# A nanobody against the chaperone DnaJ

The starting design is a 113-residue nanobody (VHH), modelled against the molecular chaperone DnaJ from the Telluria group, possibly just one domain of it.

Target sequence: MKRFAIPLAAALTLAGAAHAQAQSADAPRPLGYTRVADALSALQKAPDAKVTHPDGWTVITVPKPELAVWSFVPKEHDAYPAVVRRLIRKTDKGTFVEMKVLCEAKQEPCRKLALQFQQMTAQMQQALAR

Starting nanobody: DVQLVESGGGLVQPGGSLRLSCAASESLSFLGNMAWYRQGPGEQRELVAVIFDLVLAYYADSVKGRFTISRDNAKNMVYLLMSNLRPEDTAVYYCNRLNGGPWGQGTQVTVSS

Co-folded model of the target and the binder:
């Protein structure tokens, strides 16, 4: 049985290996939104969500069913409007971070945002793998 | 580059509380990742808690619900609030950036009757 990454949404998930054993359980989690404004509105109302505003960003932490951090760029950010979801997934084979980006700005600011968060997510994944 | 100094350890009874502090020599970005690790006698260093940004915290299962990591960016400080301490929490505690360089001397926490 071959293992391979399931890199459907984010380039950073390509740094990790896909888990073929539990295909539906290990499938990438859909983002669930096509518009950043819809995500922001819904997540601010989510049960047990914690909302904070560090440095003008809106960061929403949703603890269940899987711990998710949603980071919304501020209005003055070149990639506005955008959100990055980092989802912490615990499996029998370890803890992984699945990152997805929804970015409605121009291509280059969106690409730069994704690269910045890919680097941060790789650090997070490295810490969690211990 | 950035120097990190741990403090706040000590001897406590089981069920007690301590707050560990980590002083950074320069300002840290809110997007930077900070962590607490611990190493018990004869054991490998293990991750205890991570704070991503200023608000997202992740904890080892052994400390979840008892420990709280936090960060005060204005003071260049990272904290670990430990409550309901157990003898198995006895260790030297270290803070570091996740891709951090050399480890500091740490701060000793001893939990005994």
């Amino acid at each position: 049985m071959k293992r391979f990454a399931i890199p459907l949404a984010a380039a950073l998930t390509l740094a990790g290996a896909a888990h073929a054993q539990a295909q539906s359980a290990d499938a990438p989690r859909p983002l669930g939104y096509t518009r950043v404004a819809d995500a922001l509105s819904a997540l601010q109302k989510a049960p047990d969500a914690k909302v904070t505003h560090p440095d003008g960003w809106t960061v929403i932490t949703v603890p269940k069913p899987e711990l998710a951090v949603w980071s919304f760029v501020p209005k003055e950010h070149d990639a506005y409007p955008a959100v990055v979801r980092r989802l912490i997934r615990k499996t029998d084979k370890g803890t992984f971070v699945e990152m997805k980006v929804l970015c409605e700005a121009k291509q280059e600011p969106c690409r730069k945002l994704a690269l910045q968060f890919q680097q941060m997510t790789a650090q997070m994944q490295q810490a969690l793998a211990r | 580059d950035v120097q990190l100094v741990e403090s706040g350890g000590g001897l406590v009874q089981p069920g007690g509380s301590l707050r560990l502090s980590c002083a950074a020599s320069e300002s840290l970005s809110f997007l930077g990742n900070m962590a607490w690790y611990r190493q018990g006698p004869g054991e490998q260093r293990e991750l205890v808690a991570v704070i991503f940004d200023l608000v997202l915290a992740y904890y080892a299962d052994s400390v979840k619900g008892r420990f709280t990591i936090s960060r005060d960016n204005a003071k260049n400080m990272v904290y670990l609030l430990m409550s309901n301490l157990r003898p198995e929490d006895t260790a030297v505690y270290y803070c570091n950036r996740l891709n951090g360089g050399p480890w500091g001397q740490g701060t000793q926490v001893t939990v005994s009757s």

Numbering runs sequentially along each chain rather than following an antibody scheme, and residues belong to the binder unless assigned to the target. Nothing was measured in a lab: the structures are computed, and every effect is judged from the predicted interface.

In CDR1, Phe30 rests on a target loop, while Leu31 and Asn33 meet a target helix. CDR2 spans that helix and the target's strands. CDR3 and framework Leu47 also lean on the helix, and framework Asp61 pairs with target Lys90. This design is the current lead until a variant surpasses it.

## 1. Position 52

Phe52 lies against target Met124. What follows from Phe52 to Leu?

The substitution is predicted to be tolerated, and the lead stays. Leucine touches target Arg86 instead, suggesting that a ring is not essential here.

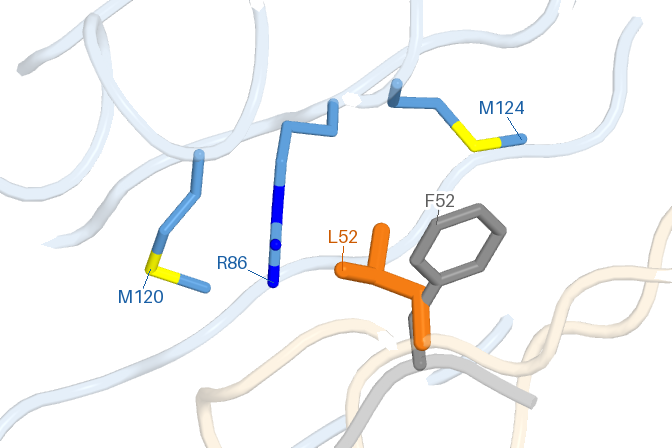
Phe52 to Leu near target Arg86, Met120 and Met124, with the old side chain gray, the new one orange and target residues blue. Here and below, any dashes link polar atoms that lie close in one sampled model; the text follows the consensus of the predictions, so the two can differ.

## 2. Position 55

Val55 touches target Thr52 and Val59. How does Val55 to His fare?

It is expected to make little difference and is not kept. Histidine reaches target Lys50 and Thr52, while Phe30 gains target Val59 and a backbone hydrogen bond to target Asp55. Added contacts evidently need not improve a design.

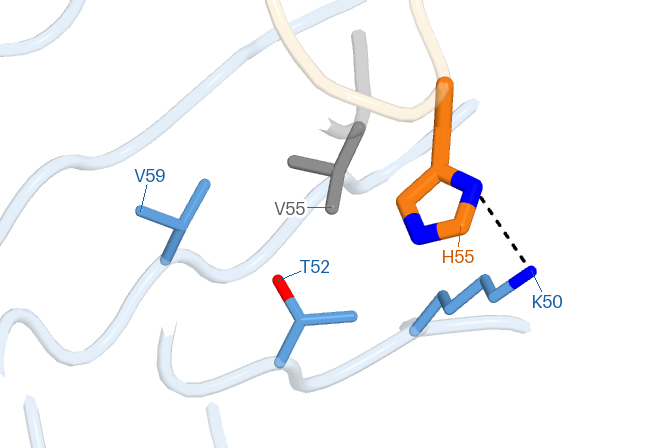
Val55 to His near target Lys50, Thr52 and Val59.

## 3. Positions 52 and 56

Phe52 meets target Met124, and Leu56 meets target Leu67 and Val69. What do Phe52 to Val and Leu56 to Met do together?

The pair is predicted to be tolerated, without displacing the lead. Both remain hydrophobic, which may suffice, but the pose is too uncertain to tell.

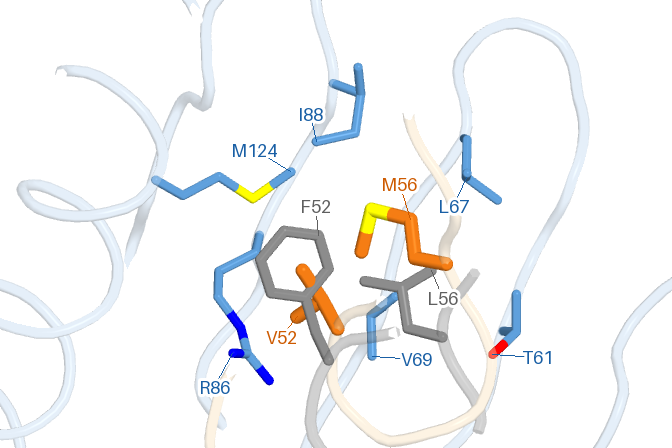
Phe52 to Val and Leu56 to Met near target Leu67, Val69 and Met124.

## 4. Positions 30 and 58

Phe30 sits on target Pro54, Asp55 and Trp57, and Tyr58 on target Lys90 and Leu128. What comes of Phe30 to Leu with Tyr58 to Asn?

This variant is expected to hurt. No reliable pose emerges, and the loss of either ring could be responsible.

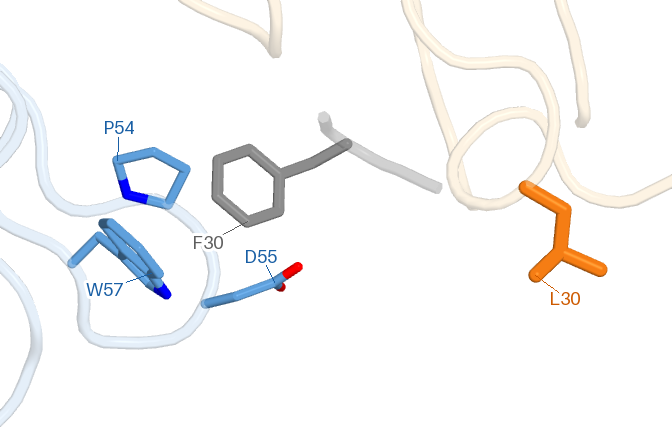
Phe30 to Leu, laid onto the earlier pose, near target Pro54, Asp55 and Trp57.

## 5. Position 30

What happens with Phe30 to Arg alone, at that same target loop?

The change is predicted to be damaging. Arginine might in principle pair with target Asp55, but its placement is unresolved. The proline and tryptophan there probably prefer a flat, nonpolar partner.

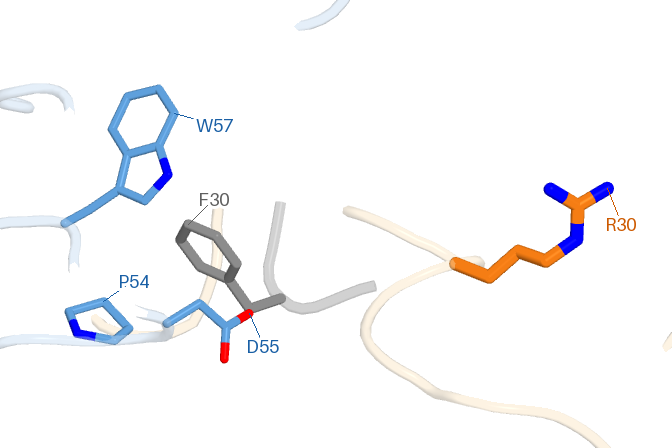
Phe30 to Arg, laid onto the earlier pose, near target Pro54, Asp55 and Trp57.

## 6. Positions 33, 53 and 55

Asn33 hydrogen-bonds to target Gln123, Asp53 forms a salt bridge with target Arg86, and Val55 touches target Thr52 and Val59. What about Asn33 to Trp, Asp53 to Asn and Val55 to Ile?

Together they are expected to hurt. Tryptophan may crowd a small polar site, though without a dependable pose no substitution can be singled out.

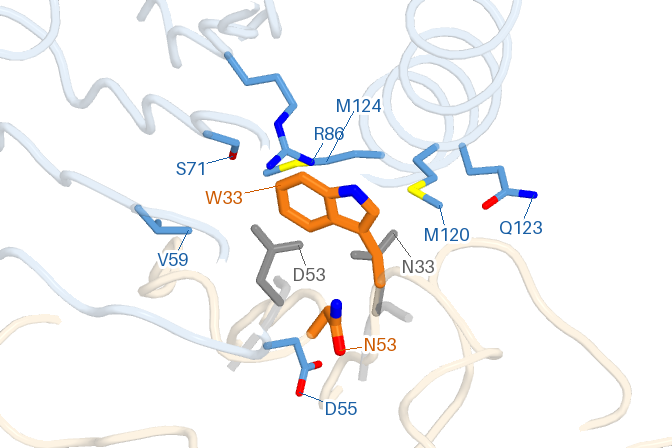
Asn33 to Trp and Asp53 to Asn near target Arg86 and Gln123.

## 7. Position 30

Phe30 still faces target Pro54, Asp55 and Trp57. What does Phe30 to Trp do?

It is predicted to be advantageous, and this variant becomes the current lead. Tryptophan keeps those partners and adds target Val59. The pose shifts, bringing Leu31 onto target Phe117 and Phe52 onto target Gln123 and Ala127, while Val55 leaves target Thr52 and Leu98 leaves target Ala127. The broader ring probably covers this patch more fully.

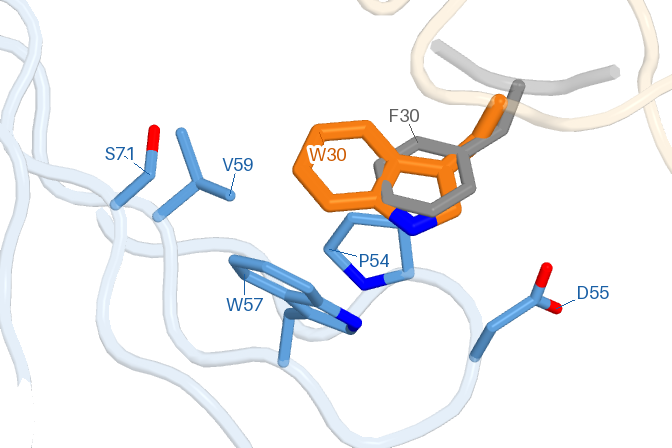
Phe30 to Trp near target Pro54, Asp55, Trp57 and Val59.

## 8. Positions 53 and 55

Asp53 pairs with target Arg86, and Val55 grazes target Thr61. How do Asp53 to Asn and Val55 to Ile fare?

The prediction is that they are damaging. Asparagine holds target Arg86 by a hydrogen bond, isoleucine meets target Val59 and Thr61, and Phe52 loses target Ala127. Extra bulk may unsettle CDR2, but that cannot be separated from the change in charge.

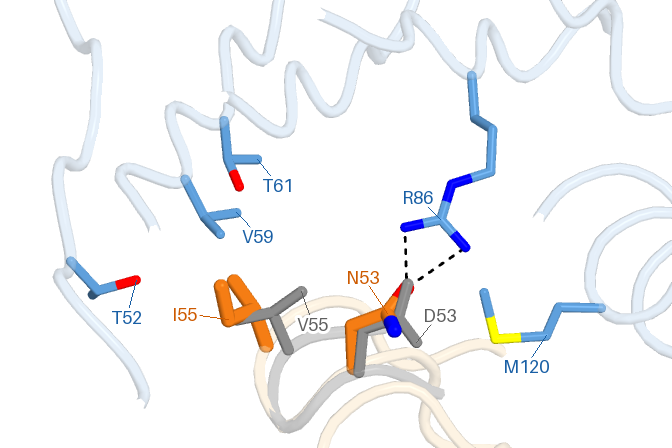
Asp53 to Asn and Val55 to Ile near target Val59, Thr61 and Arg86.

## 9. Positions 31, 58 and 59

Leu31 contacts target Phe117 and Met120, Tyr58 contacts target Leu128, and Tyr59 has no consistent partner. What results from Leu31 to Ala, Tyr58 to Val and Tyr59 to Lys?

The combination is expected to hurt badly, and its pose is uncertain. Shortening the side chains at 31 and 58 may leave hydrophobic target surface uncovered.

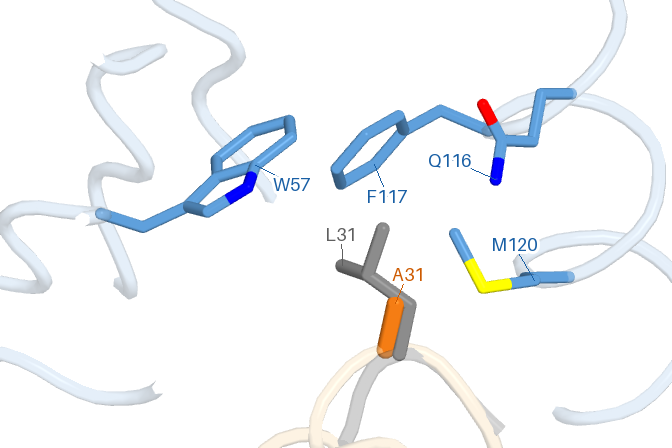
Leu31 to Ala near target Trp57, Phe117 and Met120.

## 10. Positions 59, 98 and 99

Tyr59 makes no lasting contact, while in CDR3 Leu98 rests on target Gln123 and Asn99 brushes target Gln126. What of Tyr59 to Phe, Leu98 to Phe and Asn99 to Glu?

These are predicted to be severely damaging. Added bulk or charge beside the helix could be the cause, but there is no trustworthy pose to check.

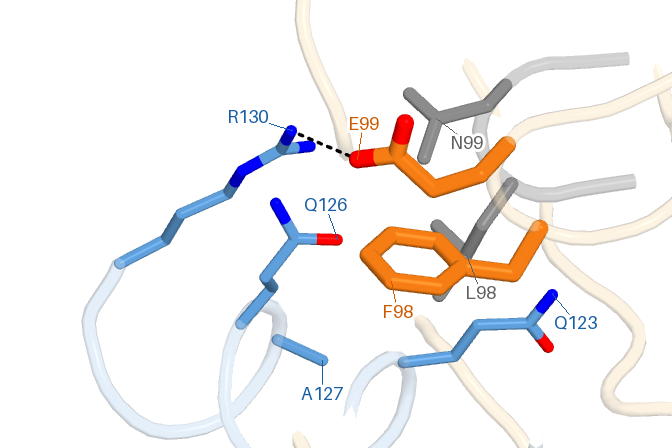
Leu98 to Phe and Asn99 to Glu near target Gln123, Gln126 and Ala127.

## 11. Positions 31, 32 and 58

Leu31 touches target Phe117 and Met120, Gly32 has no regular partner, and Tyr58 touches target Leu128. What follows from Leu31 to Met, Gly32 to Thr and Tyr58 to Phe?

The set is expected to help, and all three substitutions pass into the new lead. Methionine lies against target Trp57 and Met120, threonine makes no steady contact, and phenylalanine keeps target Leu128. Leu47 also gains target Arg130. Flexible methionine may fit well between loop and helix, though the credit cannot be divided.

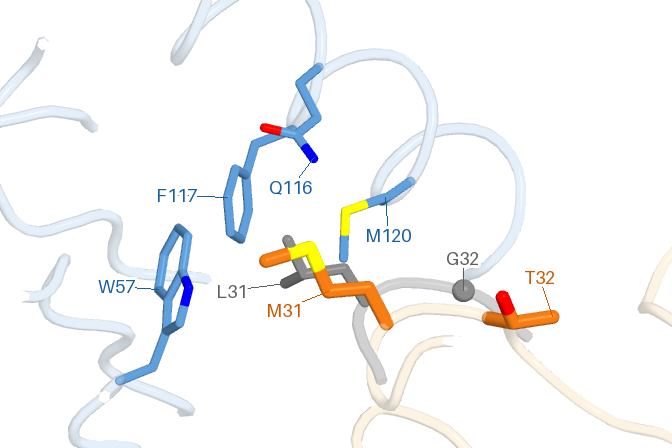
Leu31 to Met and Gly32 to Thr near target Trp57, Phe117 and Met120.

## 12. Position 58

Phe58 leans on target Leu128. What is the effect of Phe58 to Lys?

A damaging effect is predicted. Lysine still reaches target Leu128, and Leu56 gains target Ile88, so lost contacts do not explain it. In this setting, a ring may suit the leucine better than a charged chain does.

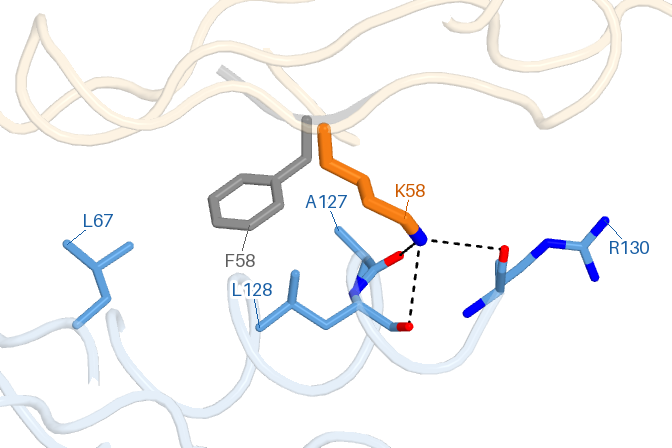
Phe58 to Lys near target Ala127, Leu128 and Arg130.

## 13. Positions 33, 52 and 53

Asn33 bonds to target Gln123, Phe52 covers target Met124 and Ala127, and Asp53 pairs with target Arg86. How do Asn33 to Gln, Phe52 to Tyr and Asp53 to Gly fare?

They are expected to hurt greatly. The model cannot place this variant with confidence, leaving all three substitutions suspect.

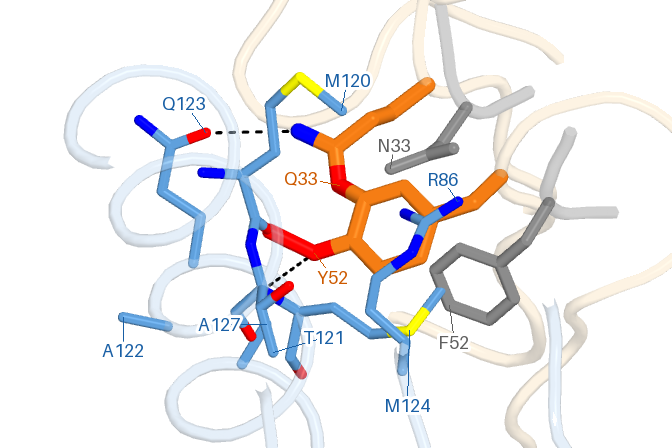
Asn33 to Gln and Phe52 to Tyr near target Gln123, Met124 and Ala127.

## 14. Positions 30, 31 and 58

Trp30 spans target Pro54, Asp55, Trp57 and Val59. Met31 meets target Trp57 and Met120, and Phe58 meets target Leu128. What do Trp30 to Phe, Met31 to Leu and Phe58 to Lys do?

The trio is predicted to be tolerated, so the lead stands. Phenylalanine keeps tryptophan's partners and adds a backbone hydrogen bond to target Asp55, while leucine touches target Trp57 and Phe117. Lysine now hydrogen-bonds to the backbone of target Ala127 and Arg130, which may offset the cost it carried alone.

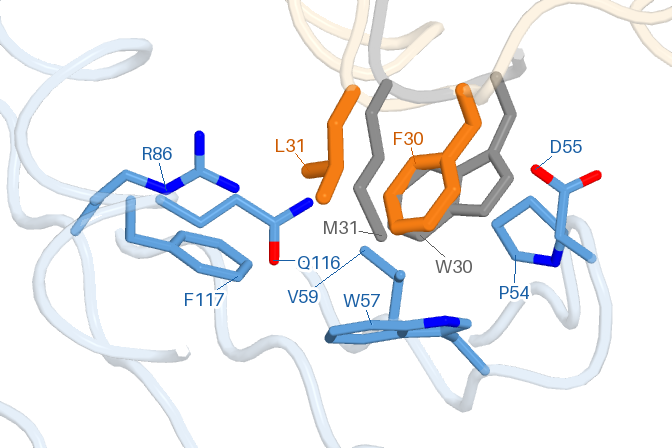
Trp30 to Phe and Met31 to Leu near target Asp55, Trp57 and Phe117.

## 15. Positions 33, 52 and 98

Asn33 and Leu98 both engage target Gln123, and Phe52 covers target Met124 and Ala127. What comes of Asn33 to Leu, Phe52 to Leu and Leu98 to Ser?

Heavy damage is predicted. Both new leucines touch target Met124, the hydrogen bond from position 33 is gone, and serine only skims target Gln123 and Ala127. Leu52 was tolerated in the starting design, so suspicion falls more on positions 33 and 98.

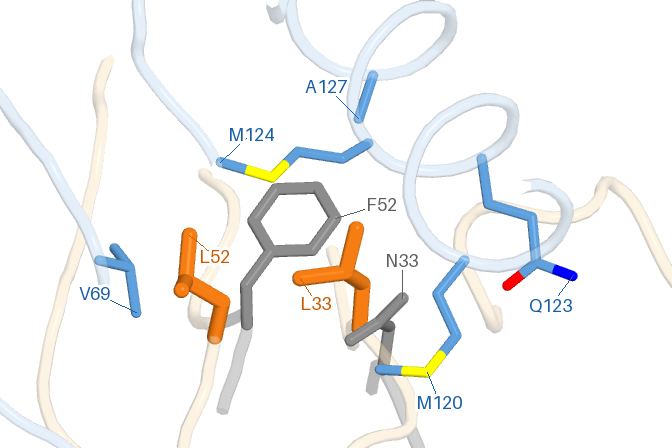
Asn33 to Leu and Phe52 to Leu near target Gln123, Met124 and Ala127.

## 16. Position 30

Trp30 lies across target Pro54, Asp55, Trp57 and Val59. What does Trp30 to Arg do?

It is expected to hurt severely. The pose moves, and arginine retains only target Trp57. Leu54 picks up target Pro54, but Leu47 loses target Arg130 and Leu56 loses target Leu67. An aromatic ring here seems to help seat the whole binder.

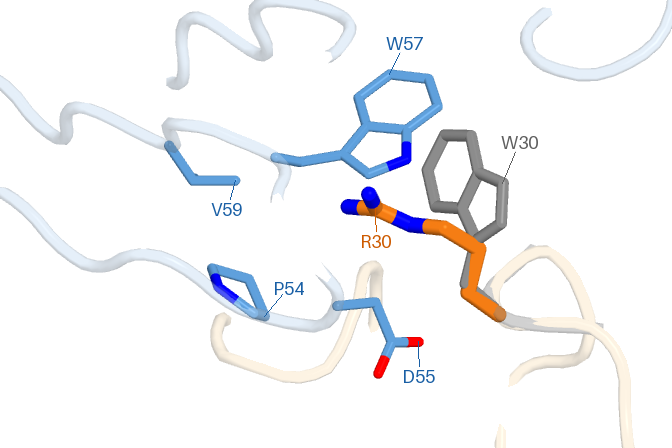
Trp30 to Arg, with the old binder laid onto the new pose, near target Pro54, Asp55, Trp57 and Val59.

## 17. Position 52

Phe52 presses against target Met124 and Ala127. What happens with Phe52 to Tyr alone?

This is predicted to be highly damaging, and no clear pose results. The added hydroxyl probably lacks room or a partner against the nonpolar helix face. It could by itself account for the outcome of variant 13.

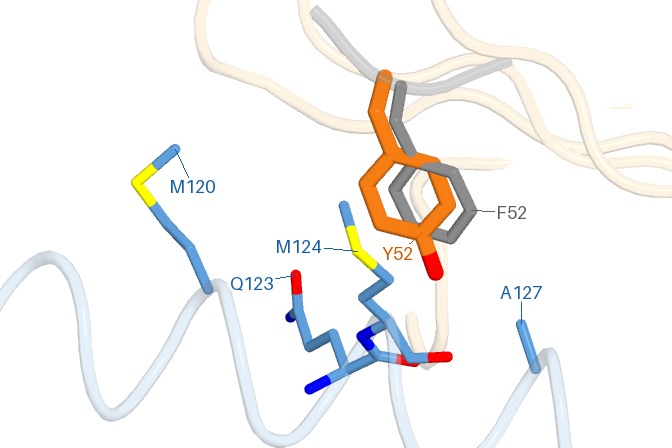
Phe52 to Tyr near target Met120, Gln123, Met124 and Ala127.

## 18. Positions 53 and 55

Asp53 forms its salt bridge with target Arg86, and Val55 lightly touches target Thr52 and Thr61. What follows from Asp53 to Gly with Val55 to Thr?

The pair is predicted to be advantageous and enters the lead. Glycine has no steady partner, and threonine just reaches target Thr61. Elsewhere, Asn33 gains a hydrogen bond to the backbone of target Met120, Phe52 adds target Leu128, and Met31 trades target Met120 for Gln116. The salt bridge appears dispensable. A more flexible CDR2 may settle better against the helix, though neither substitution was tried alone.

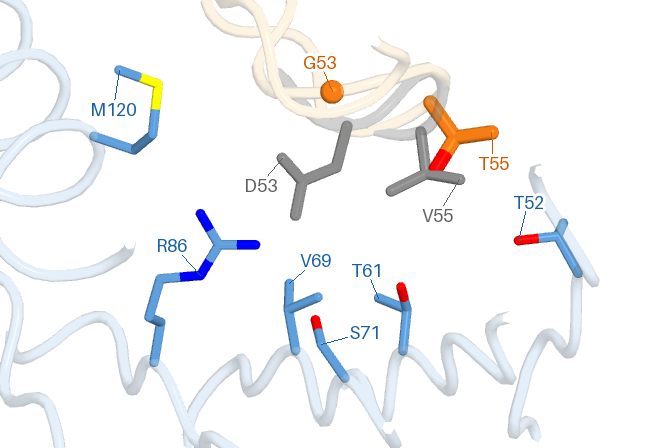
Asp53 to Gly and Val55 to Thr near target Thr52, Thr61 and Arg86.

## The resulting design

Variant 18 is the best overall, carrying Trp30, Met31, Thr32, Gly53, Thr55 and Phe58. It is predicted to be far better than the start, although its modelled interface is only moderately confident.

Final nanobody: DVQLVESGGGLVQPGGSLRLSCAASESLSWMTNMAWYRQGPGEQRELVAVIFGLTLAFYADSVKGRFTISRDNAKNMVYLLMSNLRPEDTAVYYCNRLNGGPWGQGTQVTVSS

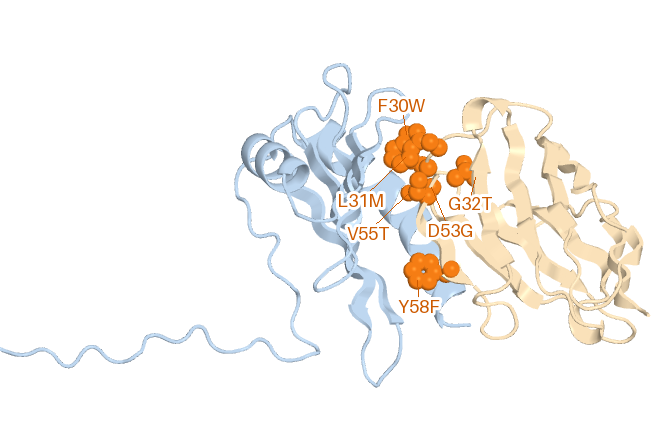
The final complex, with the target pale blue, the binder pale orange and side chains that differ from the start as orange spheres.

## What this target wants

The predictions favor an aromatic side chain at position 30, particularly tryptophan, over target Pro54, Asp55, Trp57 and Val59. Beside it, they favor methionine or leucine at 31, against target Trp57 and Phe117.

Along the target helix, the favored arrangement has Asn33 hydrogen-bonding to target Gln123 and the Met120 backbone, and nonpolar Phe52 covering target Met124, Ala127 and Leu128. Phe58, Leu47 and Leu98 extend that hydrophobic cover, while Leu56 meets target Leu67. Glycine at 53 with threonine at 55 is preferred to the pair that kept the salt bridge.

The clearest things to avoid are arginine at 30 and tyrosine at 52. Lysine at 58 is disfavored on its own. Replacing Asn33 or Leu98, or combining Asn53 with Ile55, also looks risky, though that evidence comes only from variants with several substitutions.